Target, a YopX protein domain-containing protein from Maribacter sp.: MKSQELRIGNWVDFEYGETERTYGFETQIEDAEDLVQIEHGNMKCRAIPLTKEWLEKFGFVKKTHSYTKDRISIKEQRKGYYFYHTGMEIKYVHQVQNLYYALTNEELTLKDETVIKD

Starting design, a 71-residue minibinder: SRDLERKFRSAKNVQQVVGIVVRAVQEEGYDLEDALRLLERMAEEDPENAMMYKISVRLAREYSRAMEAQQ

Predicted complex (target, then binder):
Amino acid sequence: MKSQELRIGNWVDFEYGETERTYGFETQIEDAEDLVQIEHGNMKCRAIPLTKEWLEKFGFVKKTHSYTKDRISIKEQRKGYYFYHTGMEIKYVHQVQNLYYALTNEELTLKDETVIKD
Amino acid sequence: SRDLERKFRSAKNVQQVVGIVVRAVQEEGYDLEDALRLLERMAEEDPENAMMYKISVRLAREYSRAMEAQQ
């Protein structure tokens, strides 16, 4: 995952710990300084795999074979999630955030704001 | 303490600083806010590493809140 793929507000899995024993926790990119530190290798983050739980937390509603929010439909197939109109695979949480922003000019937010880490 | 401050001074990135905080609190009996105040003082005294310490304070605090919310 490259820093150019990321925007302020994107969810990522922050790595912390020592050389042999590292852990992660999910957090949001807060500002441009975070992006600078990620670019320079001083702050290491991994992409979060997209799941139905994440889509539901963002307010997507389950249909027969898809998850839909506003004008965006994401097909669920046995190997992953795909943007309905193009068939492009969406692998990661930050990718759905950026797709939603590109199409609506609004940021995805957590449905209840009470689910901080999942 | 002097031991904790020495560990922070040896750290080279945000990943390592946050790791030191989490271990100190979970395994070594340090109080979280004491460790974070130490990092804030270190940020004031070391402009070259200040951003590393400041981001680490924010992330360590976020981590702690997330763990409490899971209870």
């Amino acid at each position: 995952m490259k820093s150019q793929e990321l925007r302020i507000g994107n969810w990522v899995d922050f790595e912390y710990g020592e050389t042999e024993r590292t852990y992660g926790f999910e957090t949001q990119i807060e500002d441009a300084e975070d992006l600078v530190q990620i670019e320079h290798g001083n702050m290491k983050c991994r992409a979060i795999p997209l799941t139905k739980e994440w889509l539901e937390k963002f307010g997507f509603v389950k249909k027969t074979h898809s998850y839909t929010k506003d004008r965006i439909s994401i097909k669920e197939q046995r190997k992953g999630y795909y943007f309905y109109h193009t068939g492009m695979e969406i692998k990661y949480v930050h990718q759905v955030q950026n797709l939603y922003y590109a199409l609506t000019n609004e940021e995805l937010t957590l449905k209840d704001e009470t689910v901080i880490k999942d | 303490s002097r031991d904790l401050e020495r560990k922070f001074r040896s750290a080279k990135n945000v990943q390592q600083v946050v790791g030191i905080v989490v271990r100190a609190v979970q395994e070594e009996g340090y109080d979280l806010e004491d460790a974070l105040r130490l990092l804030e003082r270190m940020a004031e005294e070391d402009p070259e590493n200040a951003m590393m310490y400041k981001i680490s304070v924010r992330l360590a605090r976020e981590y702690s809140r997330a763990m409490e919310a899971q209870q």

The site spanned target strands bearing Phe14, Tyr16, Phe25 and Thr27, helical residues Glu33, Asp34 and Gln37, and loop residues including Gly17, Glu18, Glu30, Asn42 and Met43. The binder met it mainly with helices 2 and 4. All structures and binding changes described here were computational predictions, not experimental observations.

Step 1 made the change E62F in binder helix 4, and predicted binding was much weaker. Glu62 had rested against target Phe25 and hydrogen-bonded to target Thr27. The variant could not be placed reliably on the target, possibly because the ring was too bulky for this partly polar spot.

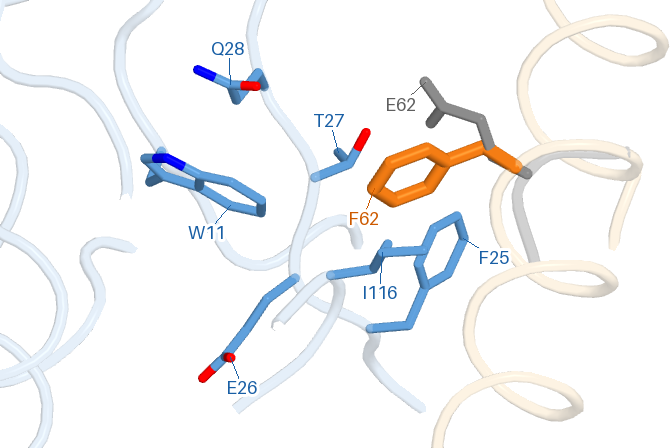
E62F laid onto the earlier design's pose near target Phe25 and Thr27, with the old side chain gray, the new one orange and target residues blue. Only one of the repeated predictions is pictured each time, with dashes for its possible hydrogen bonds; the text counts only contacts that most of the models share.

Step 2, V14F in helix 2, was expected to hurt badly. Val14 had nestled among target Phe14, Asn42 and Met43, with its backbone hydrogen-bonded to that asparagine. No dependable complex emerged with phenylalanine, which may have been too large to let the backbones meet.

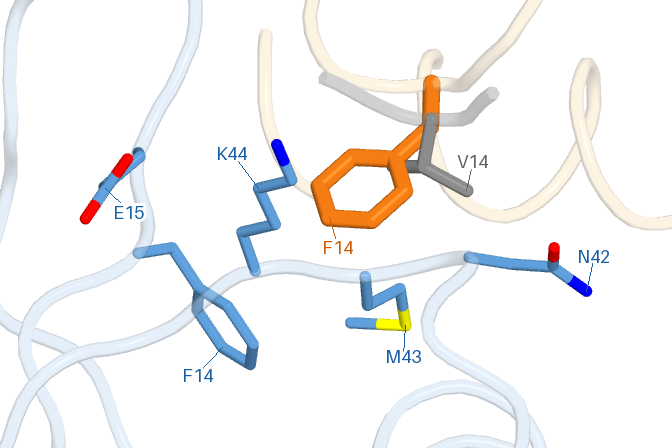
V14F beside target Phe14, Asn42 and Met43.

In step 3, L59F in helix 4 sharply reduced predicted binding. Leu59 had lain against target Phe14 and Phe25. The variant's position on the target was uncertain, suggesting that a rigid ring fitted these aromatic neighbours less well than leucine did.

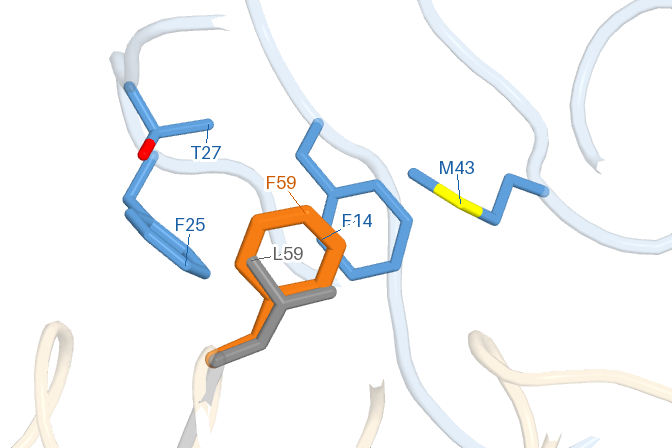
L59F with target Phe14, Phe25, Thr27 and Met43.

Step 4 tried Y63H in helix 4, and predicted binding was stronger. Like the tyrosine, His63 hydrogen-bonded to target Tyr16 and touched both that ring and target Phe25. The smaller polar ring may have fitted more comfortably, but the unchanged contacts did not explain the gain. This became the best design so far.

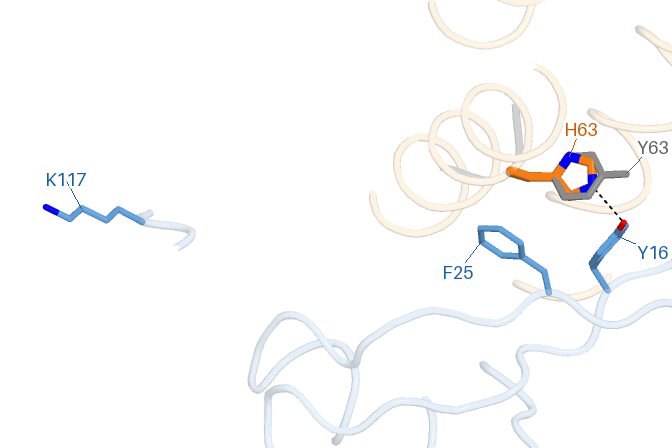
Y63H next to target Tyr16 and Phe25.

With E62D in step 5, predicted binding was essentially unchanged. Asp62 kept the contact with target Phe25 and the hydrogen bond to target Thr27, and it still sat near the like charge of target Glu30. A new salt bridge to target Lys117 brought no net benefit, and Glu62 stayed.

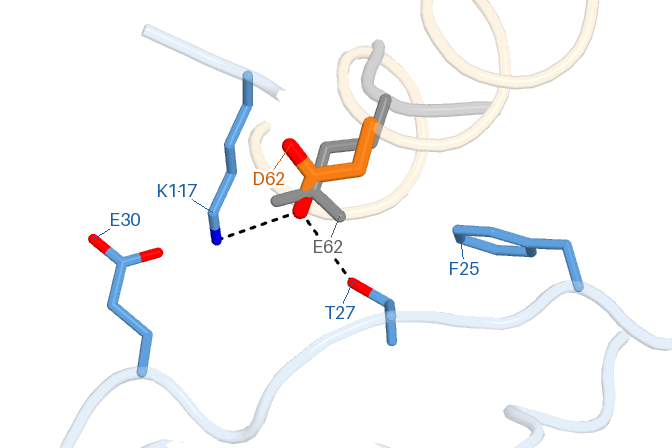
E62D among target Phe25, Thr27, Glu30 and Lys117.

Step 6 combined V14G, V22I and R23E in helix 2, a set predicted to be very harmful. Glycine removed the side chain that met target Phe14 and Met43, isoleucine added bulk beside target Tyr16, and glutamate put a negative charge where Arg23 had paired with target Glu18. No reliable pose remained, and any of the three could have contributed.

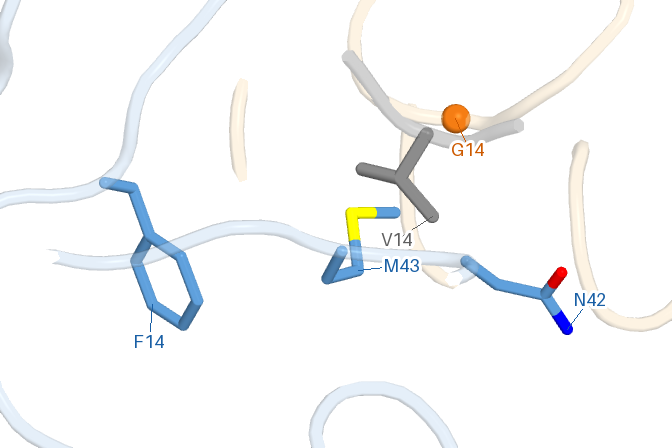
V14G with target Phe14, Asn42 and Met43.

Step 7 brought together Q16F and V18Y in helix 2 and M51V in helix 4, and predicted binding was weaker. Binder residue 16 lost its faint contact with target Gly17. Tyr18 still met target Phe14 and Tyr16, while Val51 reached target Gln37 as well as Glu33. Elsewhere, the hydrogen bonds from binder Gln15 to target Gly17 and from binder His63 to target Tyr16 disappeared. The larger ring at 18 may have nudged the helices, though it was not tested alone.

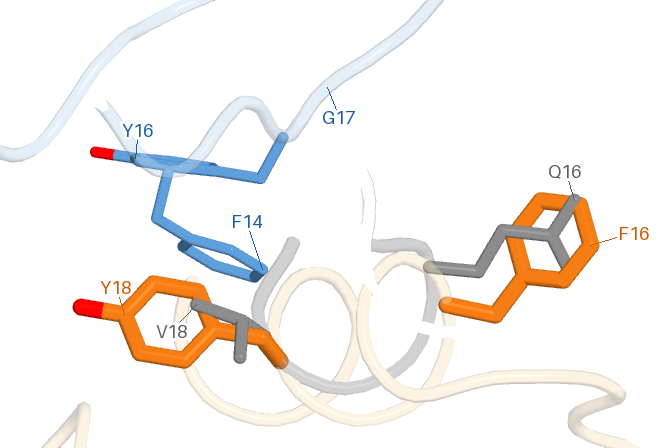
V18Y and Q16F near target Phe14, Tyr16 and Gly17.

L59P, in step 8, was expected to hurt severely. In the best design so far, Leu59 touched target Phe14 and Met43, whereas the proline variant had no trustworthy placement. Proline lacks the backbone NH that a helix needs, so it probably distorted helix 4 as well as shrinking the hydrophobic contact.

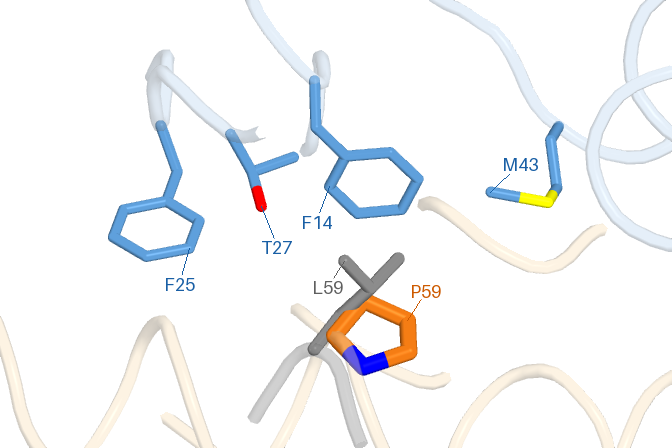
L59P with target Phe14, Phe25, Thr27 and Met43.

Step 9 introduced R58Y in helix 4, and predicted binding fell steeply. Arg58 had formed salt bridges with target Glu30 and Asp34. Tyrosine carried no charge to offer this acidic pair, a likely reason why the complex could no longer be modelled with confidence.

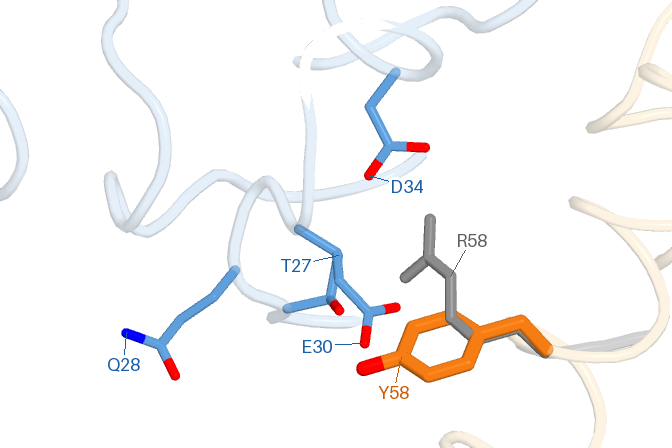
R58Y laid onto the earlier design's pose near target Glu30 and Asp34.

Step 10 tried R58H, which was also predicted to be very harmful. His58 touched and hydrogen-bonded to target Glu30, but the salt bridges were gone, as was the bond from binder Glu62 to target Thr27. Histidine is shorter than arginine and mostly neutral, so both results at 58 pointed to a need for reach and positive charge.

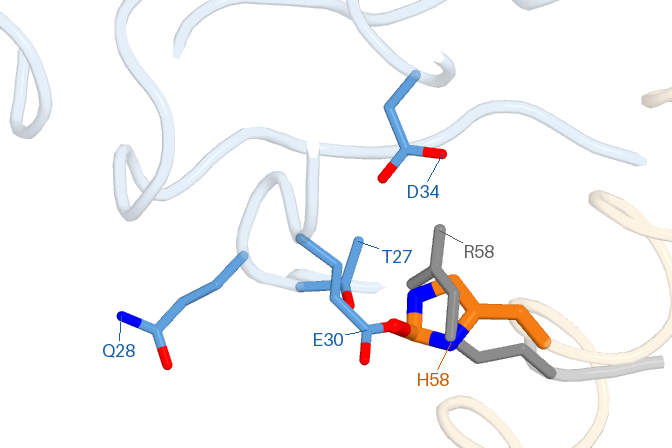
R58H near target Glu30 and Asp34.

The change in step 11, M51Q, was predicted to be harmless but no help. Gln51 leaned against target Glu33 just as methionine had, suggesting that this contact did not require a hydrophobic side chain. It was not carried forward.

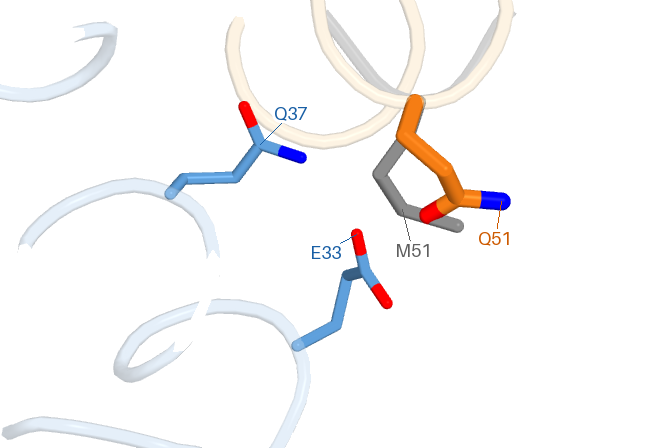
M51Q beside target Glu33 and Gln37.

Step 12 tested L59Y, and predicted binding was reduced. Tyr59 retained leucine's contacts with target Phe14 and Met43, reached target Thr27 and hydrogen-bonded to target Asp34. However, binder Arg58 lost its salt bridge to target Glu30, and binder Val14 lost its side-chain contact with target Asn42. The ring seemed to gain contacts at its neighbours' expense, with the hydroxyl bond perhaps explaining why it cost less than phenylalanine had.

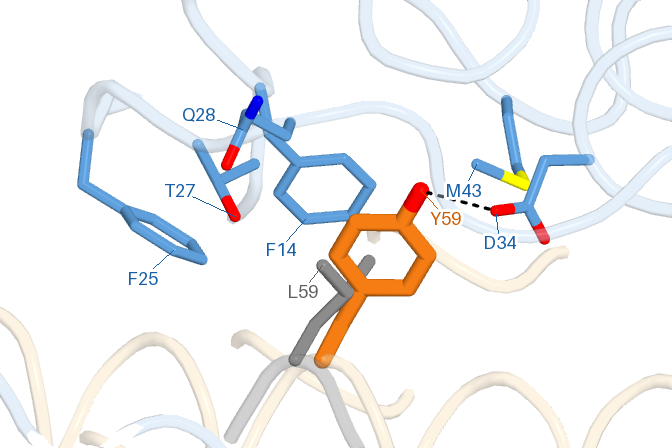
L59Y among target Phe14, Thr27, Asp34 and Met43.

In step 13, V14T was expected to hurt. Thr14 kept the backbone bond to target Asn42 and the contact with target Phe14, but no longer fitted snugly against target Asn42 and Met43. Threonine is nearly valine's shape, so the loss probably came from putting a hydroxyl in a largely nonpolar spot.

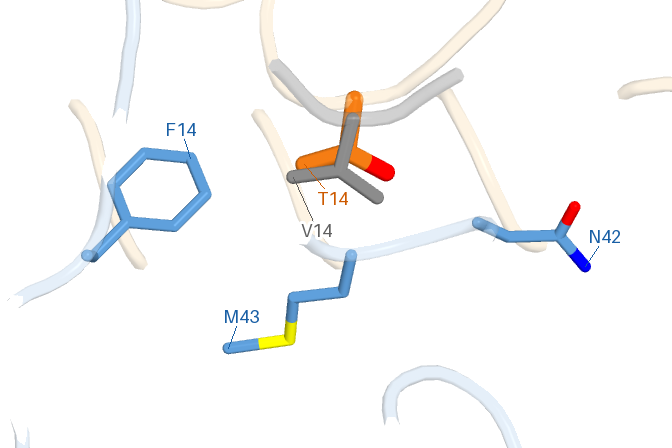
V14T with target Phe14, Asn42 and Met43.

Predicted binding was weaker with E62H, the change in step 14. His62 only grazed target Phe25, Thr27 and Glu30, giving up glutamate's hydrogen bond and its closer fit. New contacts from binder Ile55 to target Met43 and from binder Leu59 to target Phe25 did not compensate. As with phenylalanine, a ring appeared to sit poorly here.

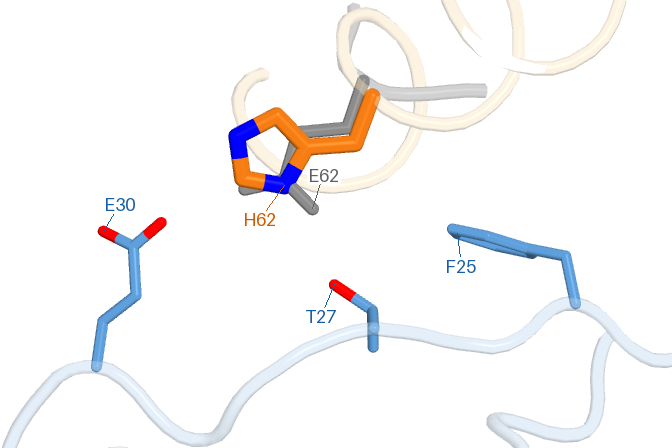
E62H near target Phe25, Thr27 and Glu30.

Step 15 joined K7R in helix 1 with M51A and A66L in helix 4, and predicted binding was improved. Arg7 came just within reach of target Glu18, where lysine had made no lasting contact, and Ala51 still met target Glu33. Leu66 settled against target Phe25, which alanine had only brushed, while binder Leu59 shifted from target Met43 to that same ring. Fuller burial of the ring was a plausible cause, but no change could be credited alone. All three entered the best design so far.

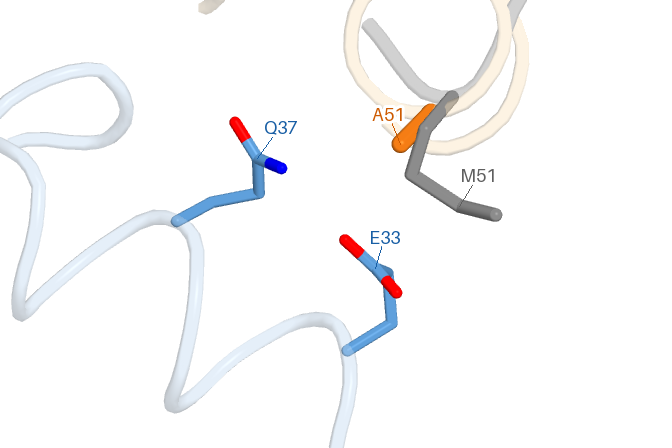
M51A beside target Glu33 and Gln37.

Step 16, Q15G in helix 2, was predicted to be helpful. Gly15 gave up glutamine's contacts with target Glu15 and Tyr16 but kept the backbone hydrogen bond to target Gly17, and binder Arg23 now lay closely against target Glu18. Removing the side chain may have let the helix sit more easily against the target backbone. The glycine was added to the best design so far.

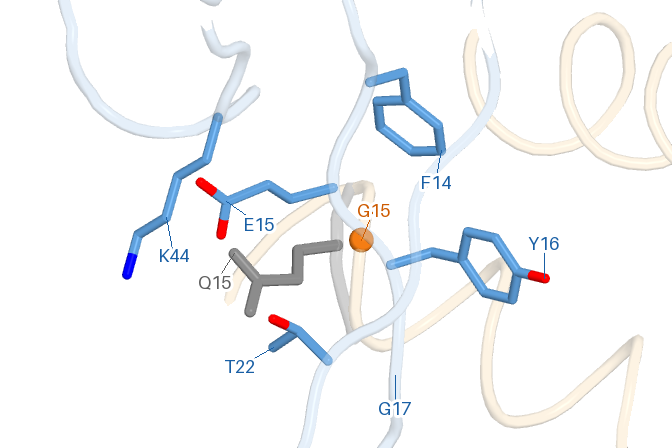
Q15G near target Glu15, Tyr16 and Gly17.

Step 17 combined V14L, G15L and V22F in helix 2, and predicted binding was far weaker. Leu14 added contacts with target Gln37 and Asn42, Leu15 pressed against target Glu15, Tyr16 and Gly17, and Phe22 stayed on target Tyr16. The backbone bonds survived, but binder Arg7 lost the salt bridge it had by then formed with target Glu18, and binder Arg23 fitted that residue less closely. The combined bulk may have displaced the helix.

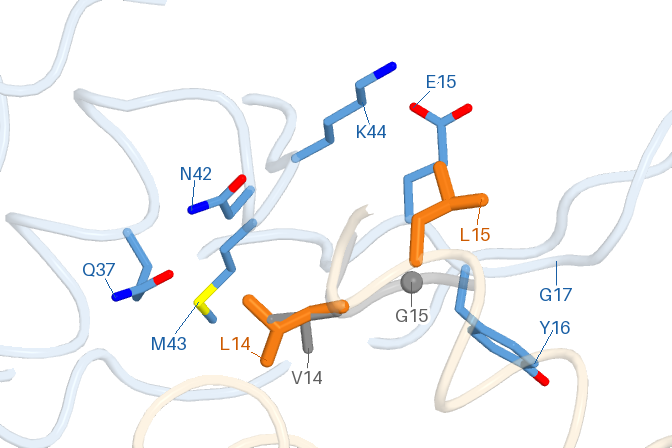
G15L and V14L with target Glu15, Tyr16, Gly17, Gln37, Asn42 and Met43.

Step 18 made N13T in the loop before helix 2, together with Q16E and L66I, and predicted binding held about level. Thr13 still touched target Asn42, binder Glu16 only skimmed target Gly17, and Ile66 stayed against target Phe25. The same links from binder Arg7 and Arg23 to target Glu18 were lost as in step 17, so that loss alone was unlikely to explain the earlier drop. None of these changes was kept.

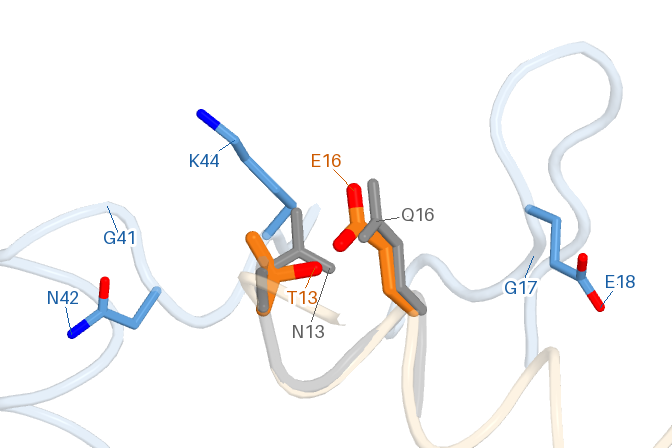
N13T and Q16E near target Gly17, Glu18 and Asn42.

In step 19, E27V, E62T and E68K together were expected neither to help nor to hurt. Binder positions 27 and 68 had no lasting target contact before or after. Thr62 stayed against target Phe25 without the hydrogen bond to target Thr27, which suggested that the bond was dispensable, at least in this combination. The set was not adopted.

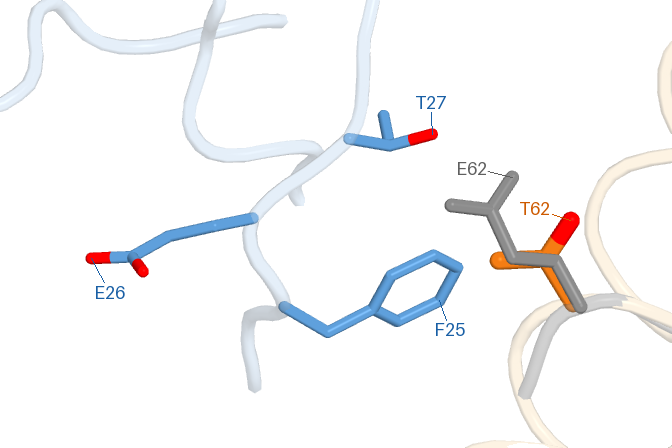
E62T beside target Phe25, Glu26 and Thr27.

The best design overall came from step 16 and carried K7R, Q15G, M51A, Y63H and A66L. Its predicted binding was much stronger than that of the starting design, and its interface was modelled with confidence.

Final design: SRDLERRFRSAKNVGQVVGIVVRAVQEEGYDLEDALRLLERMAEEDPENAAMYKISVRLAREHSRLMEAQQ

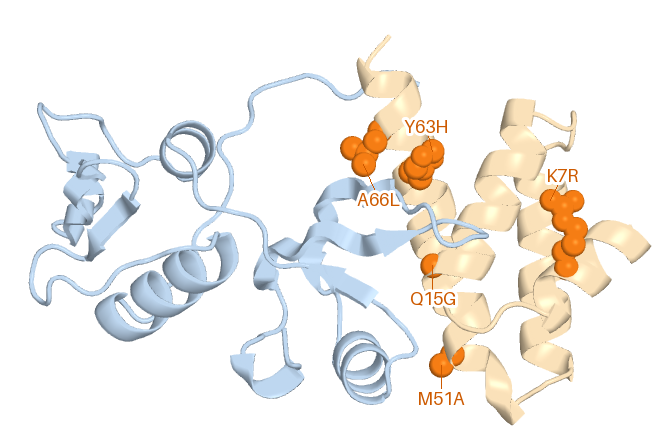
The whole final complex, with the target pale blue, the binder pale orange and the side chains that differ from the start as orange spheres.

The predictions favored a binder that covered target Phe14, Tyr16, Phe25 and Met43 with modest aliphatic side chains. Binder Val14 and Leu59 outdid every single replacement tried, and Val18, Val22 and Leu66 completed this surface, although those three were varied only in combinations. Histidine was preferred to tyrosine at binder position 63, beside target Tyr16. Glycine was preferred to glutamine at 15, where the binder's backbone at 14 and 15 hydrogen-bonded to target Asn42 and Gly17.

For the acidic surroundings, the predictions strongly favored binder Arg58, bridging target Glu30 and Asp34. Binder Arg7 and Arg23 paired with target Glu18, with less evidence of their individual worth. Binder position 62 accepted glutamate, aspartate or, in combination, threonine, and position 51 appeared tolerant. The changes to avoid were aromatic rings at binder positions 14, 58, 59 and 62, a polar side chain at 14, proline at 59, and enlarging several helix 2 residues at once.